# A minibinder against Desulfurococcaceae riboflavin kinase

A glutamate on a helix of Desulfurococcaceae riboflavin kinase sits where the sheet and helix of a 66-residue minibinder meet, touched by charged and hydrophobic side chains alike. Every structure and outcome here comes from computation, with nothing measured at the bench.

Target sequence: MYLVLRGEVVEGFGVGAKYVTMPSYNILLTELLDGVPYPGTLNIRINSTYEELVKNCTPSNIKSIVVGGEERGGFYYWFGEILGKENLWVLVTRPHLSKHEPDIIEVLAEENLREKLSLRNGSEITLKIYCGELTSSRK

Starting binder: RVRDFEINNYRIRIERYRYGGEQWRRIRATNLDDDDDDDDDVFEVIVSRIDDLLEALAAIEEVFAA

Modelled complex:
């Protein structure tokens, strides 16, 4: 089961690289992607909210945990593809503790998506996201 | 398949393997600063669901940060 979304590339807070490069998150994301993530995220504004997305397209969920008295936020995630001349395999995420507005989701991949796809703020992309239970590696 | 990661003073090795028709991950952590004694700073955990990996990594961090 899958959903197709249109979204607009927006400017983020510039913290995606920090998130992706934190050791335990970097390891987890590498295992999820089956490849080393580019240290950054692509922020996308959708025509809905992440709550509605969760409701209509069941994500996988990484639980928030507490380590040494400090909270390590989990996140919802979906496997997906950016559709275009060639489809690109991506991970779509919404961190549980995100400070972004509810209509923002974060996309990450092994490649620098802005460069690969010549995207800038305002660019429209089309996402195909896979709903339901996590499947193992595609390859 | 095996991946290695270096974090501060320890290395994490994750081996992915198939058992009972499912994917499993063996996570082994070793101390990088232990040049004089290499027989006691190994921590190992096995994870069947990738969604549990963050918790396993947190447990390793507590062992090597203490």
């Amino acid at each position: 089961m899958y959903l197709v979304l249109r979204g607009e590339v927006v400017e983020g807070f510039g913290v995606g690289a920090k998130y992706v490069t934190m050791p335990s998150y970097n390891i987890l994301l590498t295992e999820l992607l089956d490849g080393v993530p580019y240290p950054g995220t692509l922020n996308i504004r959708i025509n809905s909210t992440y709550e509605e997305l969760v409701k209509n397209c069941t994500p996988s969920n990484i639980k928030s945990i507490v380590v040494g008295g400090e909270e390590r936020g989990g996140f919802y995630y979906w496997f997906g593809e950016i559709l275009g001349k060639e489809n690109l395999w991506v991970l779509v995420t919404r961190p549980h503790l995100s400070k972004h507005e509810p209509d923002i989701i974060e996309v990450l991949a092994e490649e620098n998506l802005r460069e690969k796809l010549s995207l800038r703020n305002g660019s429209e992309i089309t996402l195909k996201i896979y709903c339901g239970e996590l499947t193992s590696s595609r390859k | 398949r095996v991946r290695d990661f270096e974090i501060n003073n320890y290395r994490i090795r994750i081996e992915r393997y198939r058992y009972g028709g499912e994917q499993w991950r063996r996570i082994r952590a070793t101390n990088l600063d232990d040049d004089d004694d290499d027989d006691d700073d190994v921590f190992e955990v096995i994870v069947s669901r990738i969604d549990d990996l963050l918790e396993a990594l947190a447990a390793i961090e507590e062992v090597f940060a203490a």

That glutamate is the target's E31, and it forms salt bridges with binder R3 and R25. The binder's first strand runs past target P23, I27, T30 and D34, while its helix lies between the target's helix and strand residues I62, I65 and V67. Each design makes substitutions in the reference, the best binder so far, which is initially the starting sequence.

## The first strand and the helix face

Design 1, F5R with I7M, is predicted to weaken binding. Binder F5 rests against target I27 and T30, whereas arginine hydrogen-bonds to N26 and T30. Methionine at 7 keeps the target's P23 and adds I27, but this may not make up for the missing ring.

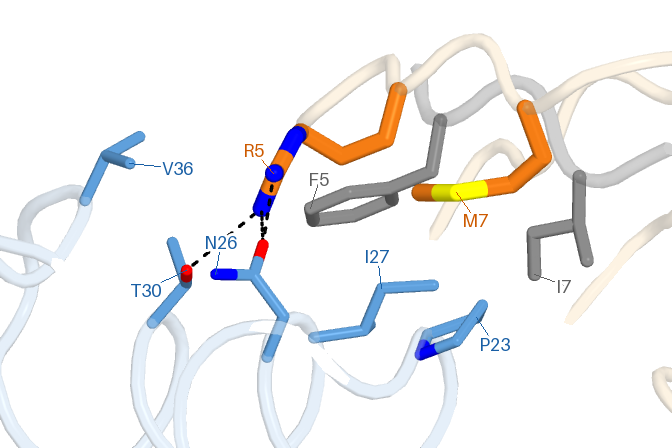
F5R and I7M near target P23, N26, I27 and T30, with old side chains gray, new ones orange and target residues blue. These views use one predicted model apiece and draw its polar contacts as dashes; only those that persist from model to model count as bonds in the text.

Design 2 combines R25T and L54I and underperforms in silico. Threonine is too short and uncharged to keep the salt bridge to target E31. Isoleucine, branched close to the backbone, retains target I62 but gives up leucine's contacts with S24 and I65. Either loss could matter.

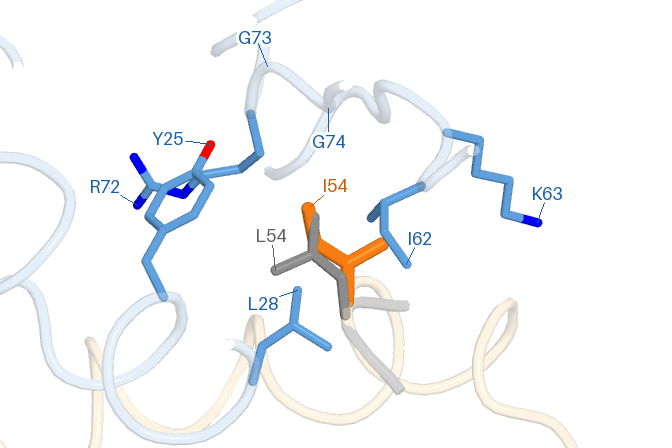
L54I beside target Y25, L28 and I62.

With F5N and L57Y, design 3 is far less likely to bind, by the model. It cannot be placed reliably, leaving no new contacts to read. Both original side chains touch target I27, which a small amide and a bulky phenol may cover poorly.

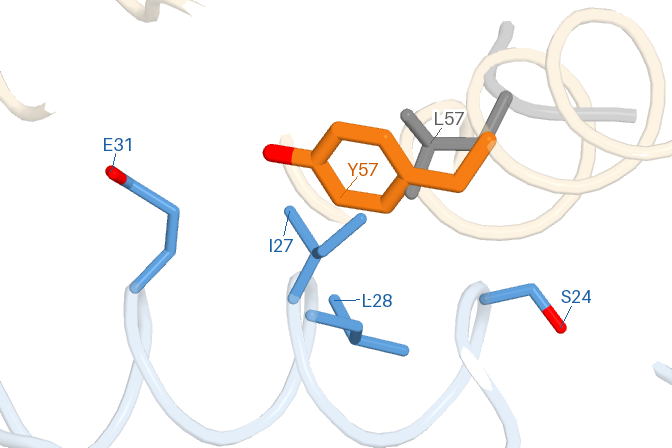
L57Y among target S24, I27, L28 and E31.

R16F and D51S, in design 4, are expected to hurt badly. Binder R16 only brushes target D34, while D51 touches I62 and hydrogen-bonds to Y77. The variant's position is too uncertain to show which change is responsible.

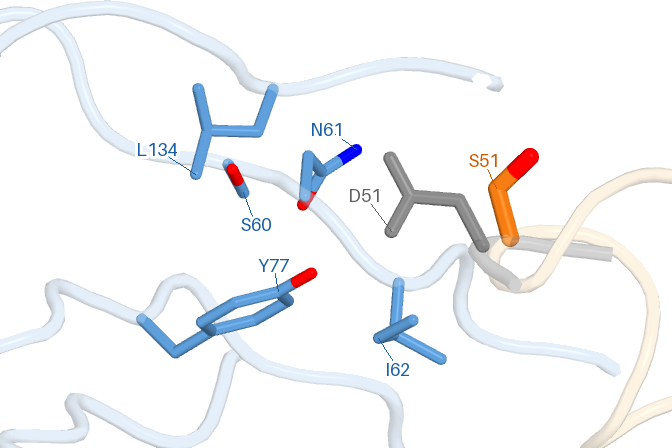
D51S near target N61, I62 and Y77.

Design 5 carries L54M and E61Q and is predicted to bind more weakly. Methionine keeps target I62 and I65 and exchanges S24 for Y25 and L28. Glutamine touches target V67 but loses the salt bridge to R72, a plausible cost of removing the charge.

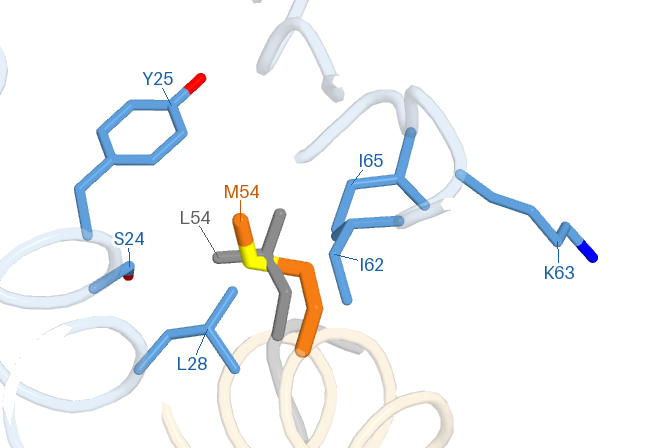
L54M among target S24, Y25, L28, I62 and I65.

## Around the target's E31

Q23N with R25Y makes design 6 less likely to bind, by the model. Binder position 23 has no lasting contact in either form. The new tyrosine leans on target E31 but cannot pair with its charge, the likelier explanation. Binder R3 also loses its bridge to E31, though R1 gains one.

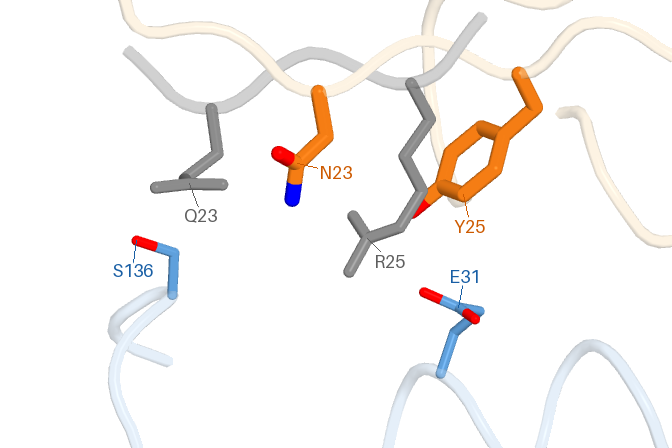
R25Y and Q23N, with target E31 and S136.

Design 7, R25D plus I50M, underperforms severely in silico and yields no dependable complex. Aspartate puts a negative charge where arginine pairs with target E31, so repulsion is plausible. Binder I50, which touches target E31 and L32, changes too and may share the blame.

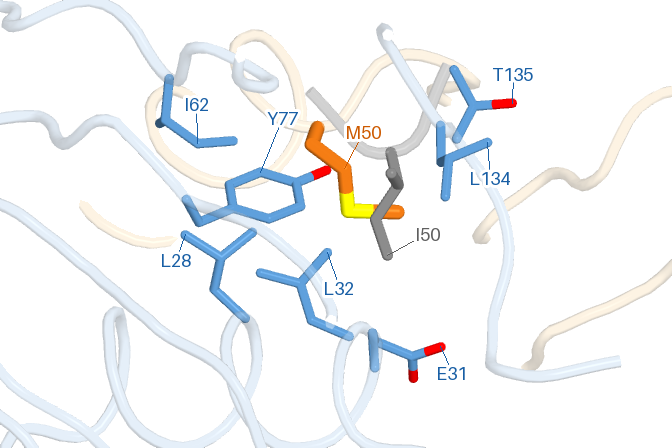
I50M near target L28, E31, L32 and I62.

In design 8, I14W and R25K are predicted to weaken binding sharply. Both original residues contact target E31, and the variant has no trustworthy placement. Lysine preserves the charge, so crowding by tryptophan or the loss of arginine's broad hydrogen-bonding group may be at fault.

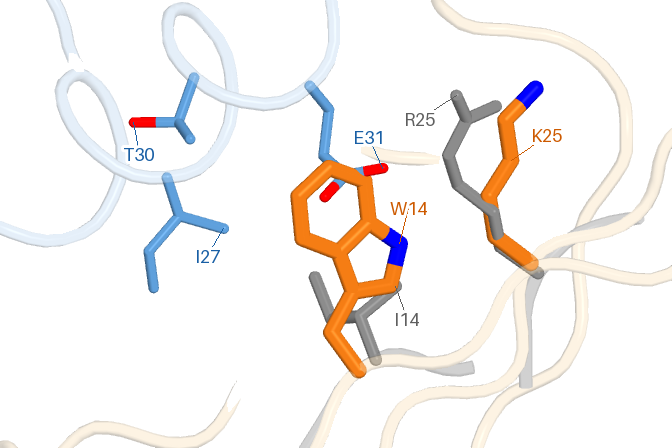
I14W and R25K laid onto the reference pose, by target I27, T30 and E31.

Design 9 pairs F5Y with L53F, which is expected to hurt. Tyrosine keeps target I27 and T30 and adds a hydrogen bond to E31, while phenylalanine touches L28 and E31 just as leucine does. Binder R3 loses its bridge to E31 and D51 its bond to Y77, but the contacts offer no clear explanation.

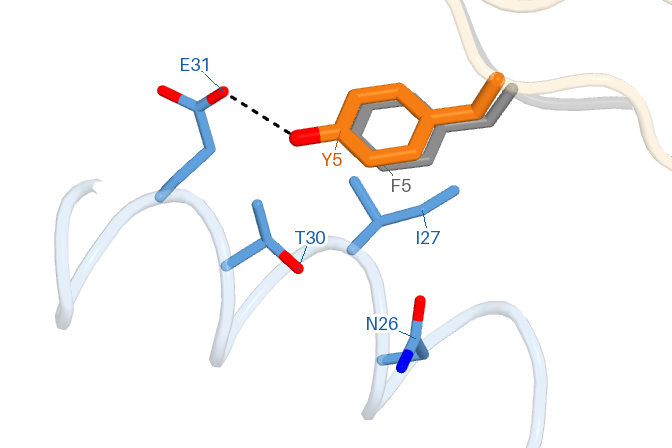
F5Y beside target I27, T30 and E31.

F5A and I14Y leave design 10 much less likely to bind, by the model, and its docking is unresolved. Alanine removes the ring covering target I27 and T30, and tyrosine adds bulk beside E31. Their effects cannot be separated.

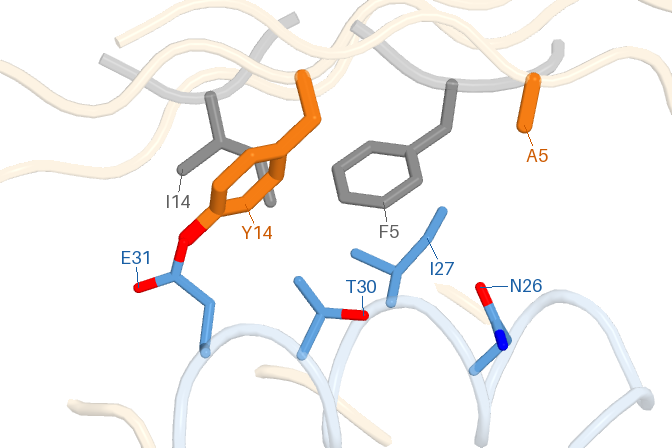
I14Y and F5A near target I27, T30 and E31.

## The binder's helix and the target's hydrophobic patch

Design 11, with N31P and D51S, performs about the same in silico, and the reference stays. Binder position 31 makes no persistent contact either way. Serine only grazes target N61 and I62 and drops the bond to Y77. That bond therefore seems dispensable, which points to R16F as the problem in design 4.

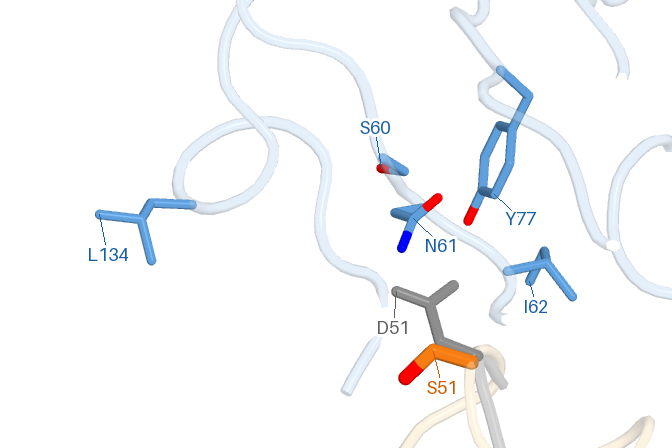
D51S beside target N61, I62 and Y77.

For design 12, F5Q and I50M are predicted to weaken binding. Glutamine skims target N26, I27 and T30, without the ring's close fit. Methionine keeps target L32 and trades E31 for L28 and I62. Weaker cover of I27 and T30 is a reasonable suspect.

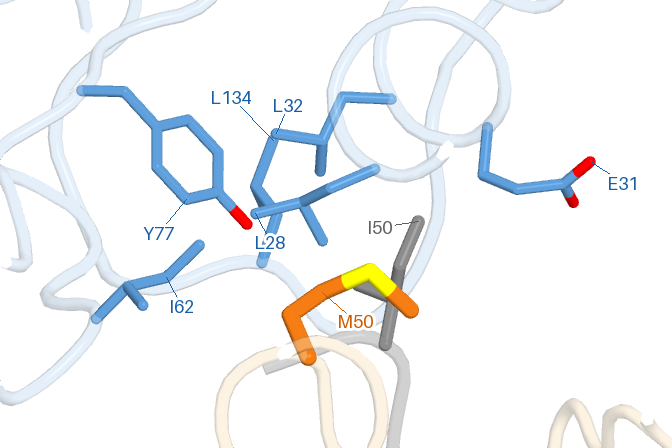
I50M among target L28, E31, L32 and I62.

Design 13 introduces L53K and A58E, expected to hurt greatly. No credible arrangement emerges. Lysine brings a charge to where leucine contacts target L28 and E31, and glutamate replaces a small side chain against V67. Either could disturb the fit.

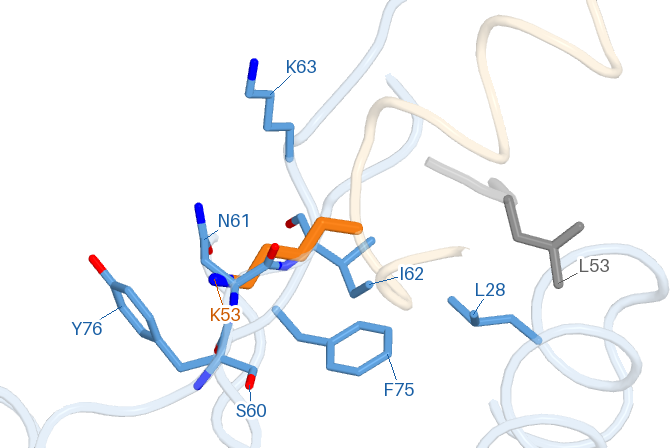
L53K laid onto the reference pose, with target L28, I62 and K63.

F5Y and L54F, in design 14, are predicted to strengthen binding, and this becomes the reference. Tyrosine again adds a hydrogen bond to target E31. Phenylalanine keeps target I62 and I65, leaves S24, and reaches Y25, L28 and R72. Its flat ring may fill this hollow better than leucine, isoleucine or methionine. Design 9 shares F5Y and the same lost bonds from binder R3 and D51, which suggests L54F helps, L53F hurts, or both.

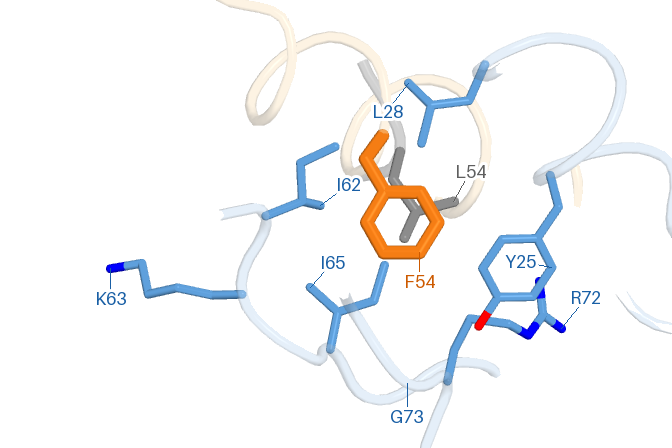
L54F among target Y25, L28, I62, I65 and R72.

## The binder's sheet and the ends of the patch

Design 15 adds I12Q and R16Q and falls far behind the new reference in silico. In that reference, binder R16 forms a salt bridge with target D34, and I12 lightly touches I27. The variant cannot be positioned with confidence, but losing arginine is a feature it shares with design 4.

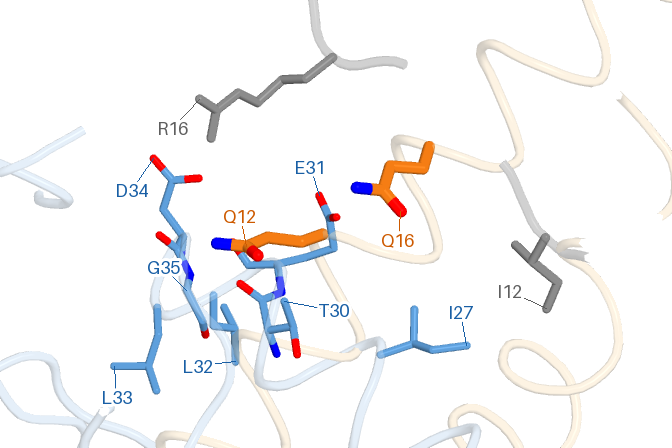
R16Q and I12Q laid onto the reference pose, near target I27, E31 and D34.

With R25Y and D39E, design 16 is less likely to bind, by the model. Binder R25 engages both the charge and the backbone of target E31, whereas tyrosine hardly reaches it. Binder R16 picks up a bond to that backbone, apparently not enough. Position 39 has no regular target partner, so the arginine is probably what is missed.

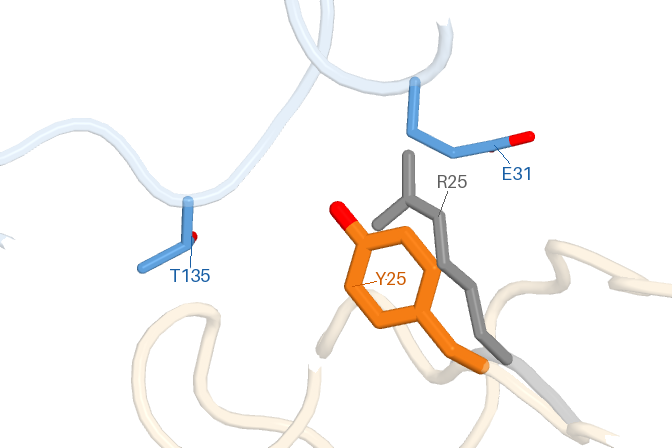
R25Y with target E31 and T135.

Design 17, Y5E with A58G, is predicted to weaken binding substantially. Glutamate loses target T30 and the bond to E31, retaining only a faint touch on I27. Glycine loosens contact with target V67 and tends to destabilize helices. Binder F54 also loses contact with target R72.

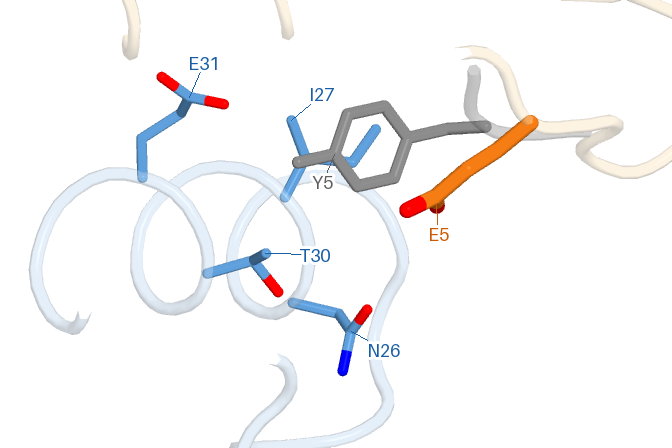
Y5E near target I27, T30 and E31.

Y5T and I7D are expected to hurt design 18 heavily. Threonine contacts target P23 instead of I27, T30 and E31, and aspartate abandons P23. Binder R3 loses its bonds to target D34, suggesting that the strand slips without these larger side chains.

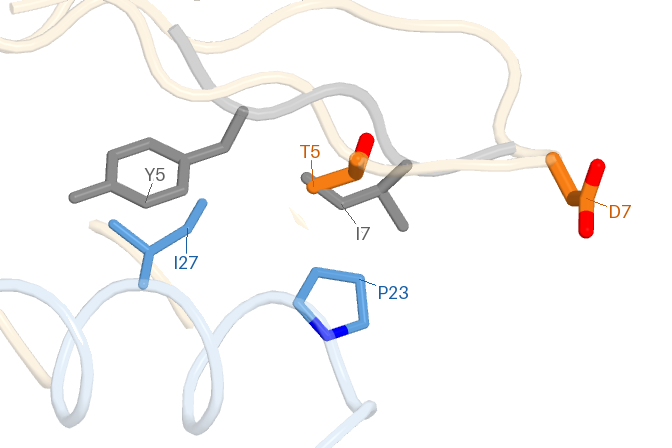
Y5T and I7D near target P23 and I27, with the old binder laid onto the new pose.

Design 19 brings together I50A and A58E and outperforms the reference in silico, so both are kept. Alanine at 50 gives up target L28, L32 and I62 and touches Y77. Glutamate at 58 keeps target V67, adds I65, hydrogen-bonds to S24 and takes over the R72 salt bridge from binder E61, which now bonds to S24. This network may explain the gain, though neither substitution is tested alone. A58E also appears in design 13, so the loss there may reflect L53K or the different background.

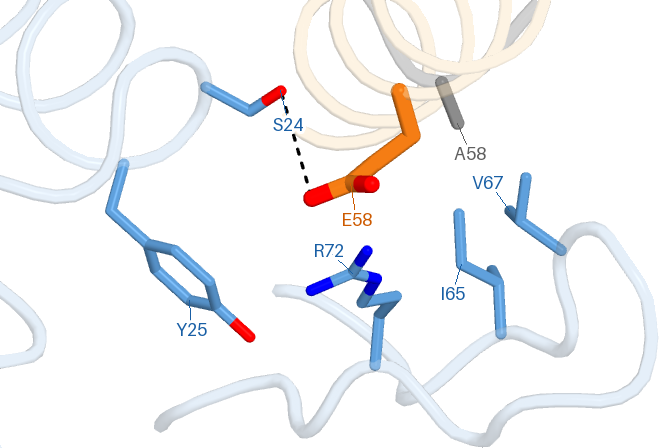
A58E among target S24, I65, V67 and R72.

## The interface as a whole

Design 19 is the best overall, carrying F5Y, I50A, L54F and A58E. Its modelled interface is confident, and it is far more likely to bind than the start, by the model.

Final binder: RVRDYEINNYRIRIERYRYGGEQWRRIRATNLDDDDDDDDDVFEVIVSRADDLFEALEAIEEVFAA

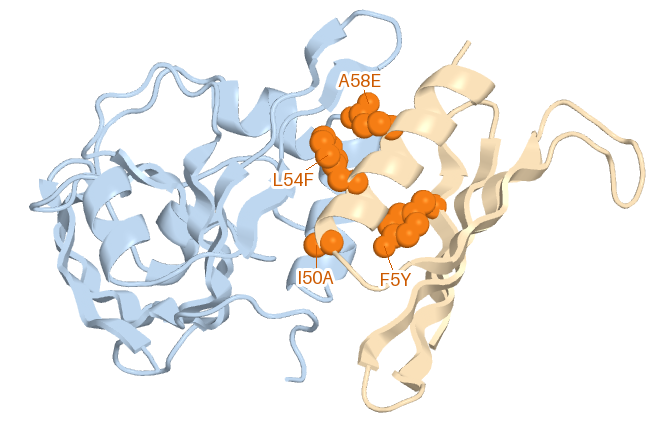
The final complex, with target pale blue, binder pale orange and side chains that differ from the start as orange spheres.

Because the substitutions come in pairs, preferences at single positions are inferences. On the binder's sheet, the predictions favor an aromatic ring at 5 over target I27 and T30, with tyrosine also able to bond to E31. They favor keeping isoleucines at 7 and 14, and arginines facing the target's acids: R25 at E31, and R16 alongside R1 and R3 at D34.

On the binder's helix, the predictions favor phenylalanine at 54 in the hollow lined by target Y25, L28, I62, I65 and R72, flanked by leucines at 53 and 57. Glutamate at 58, accompanied by alanine at 50, suits target S24 and R72, while position 51 appears to tolerate serine.

The changes to avoid, by the same predictions, are non-aromatic residues at binder position 5, replacement of R16 or R25, large rings at 14, 53 or 57, and a charge at 53.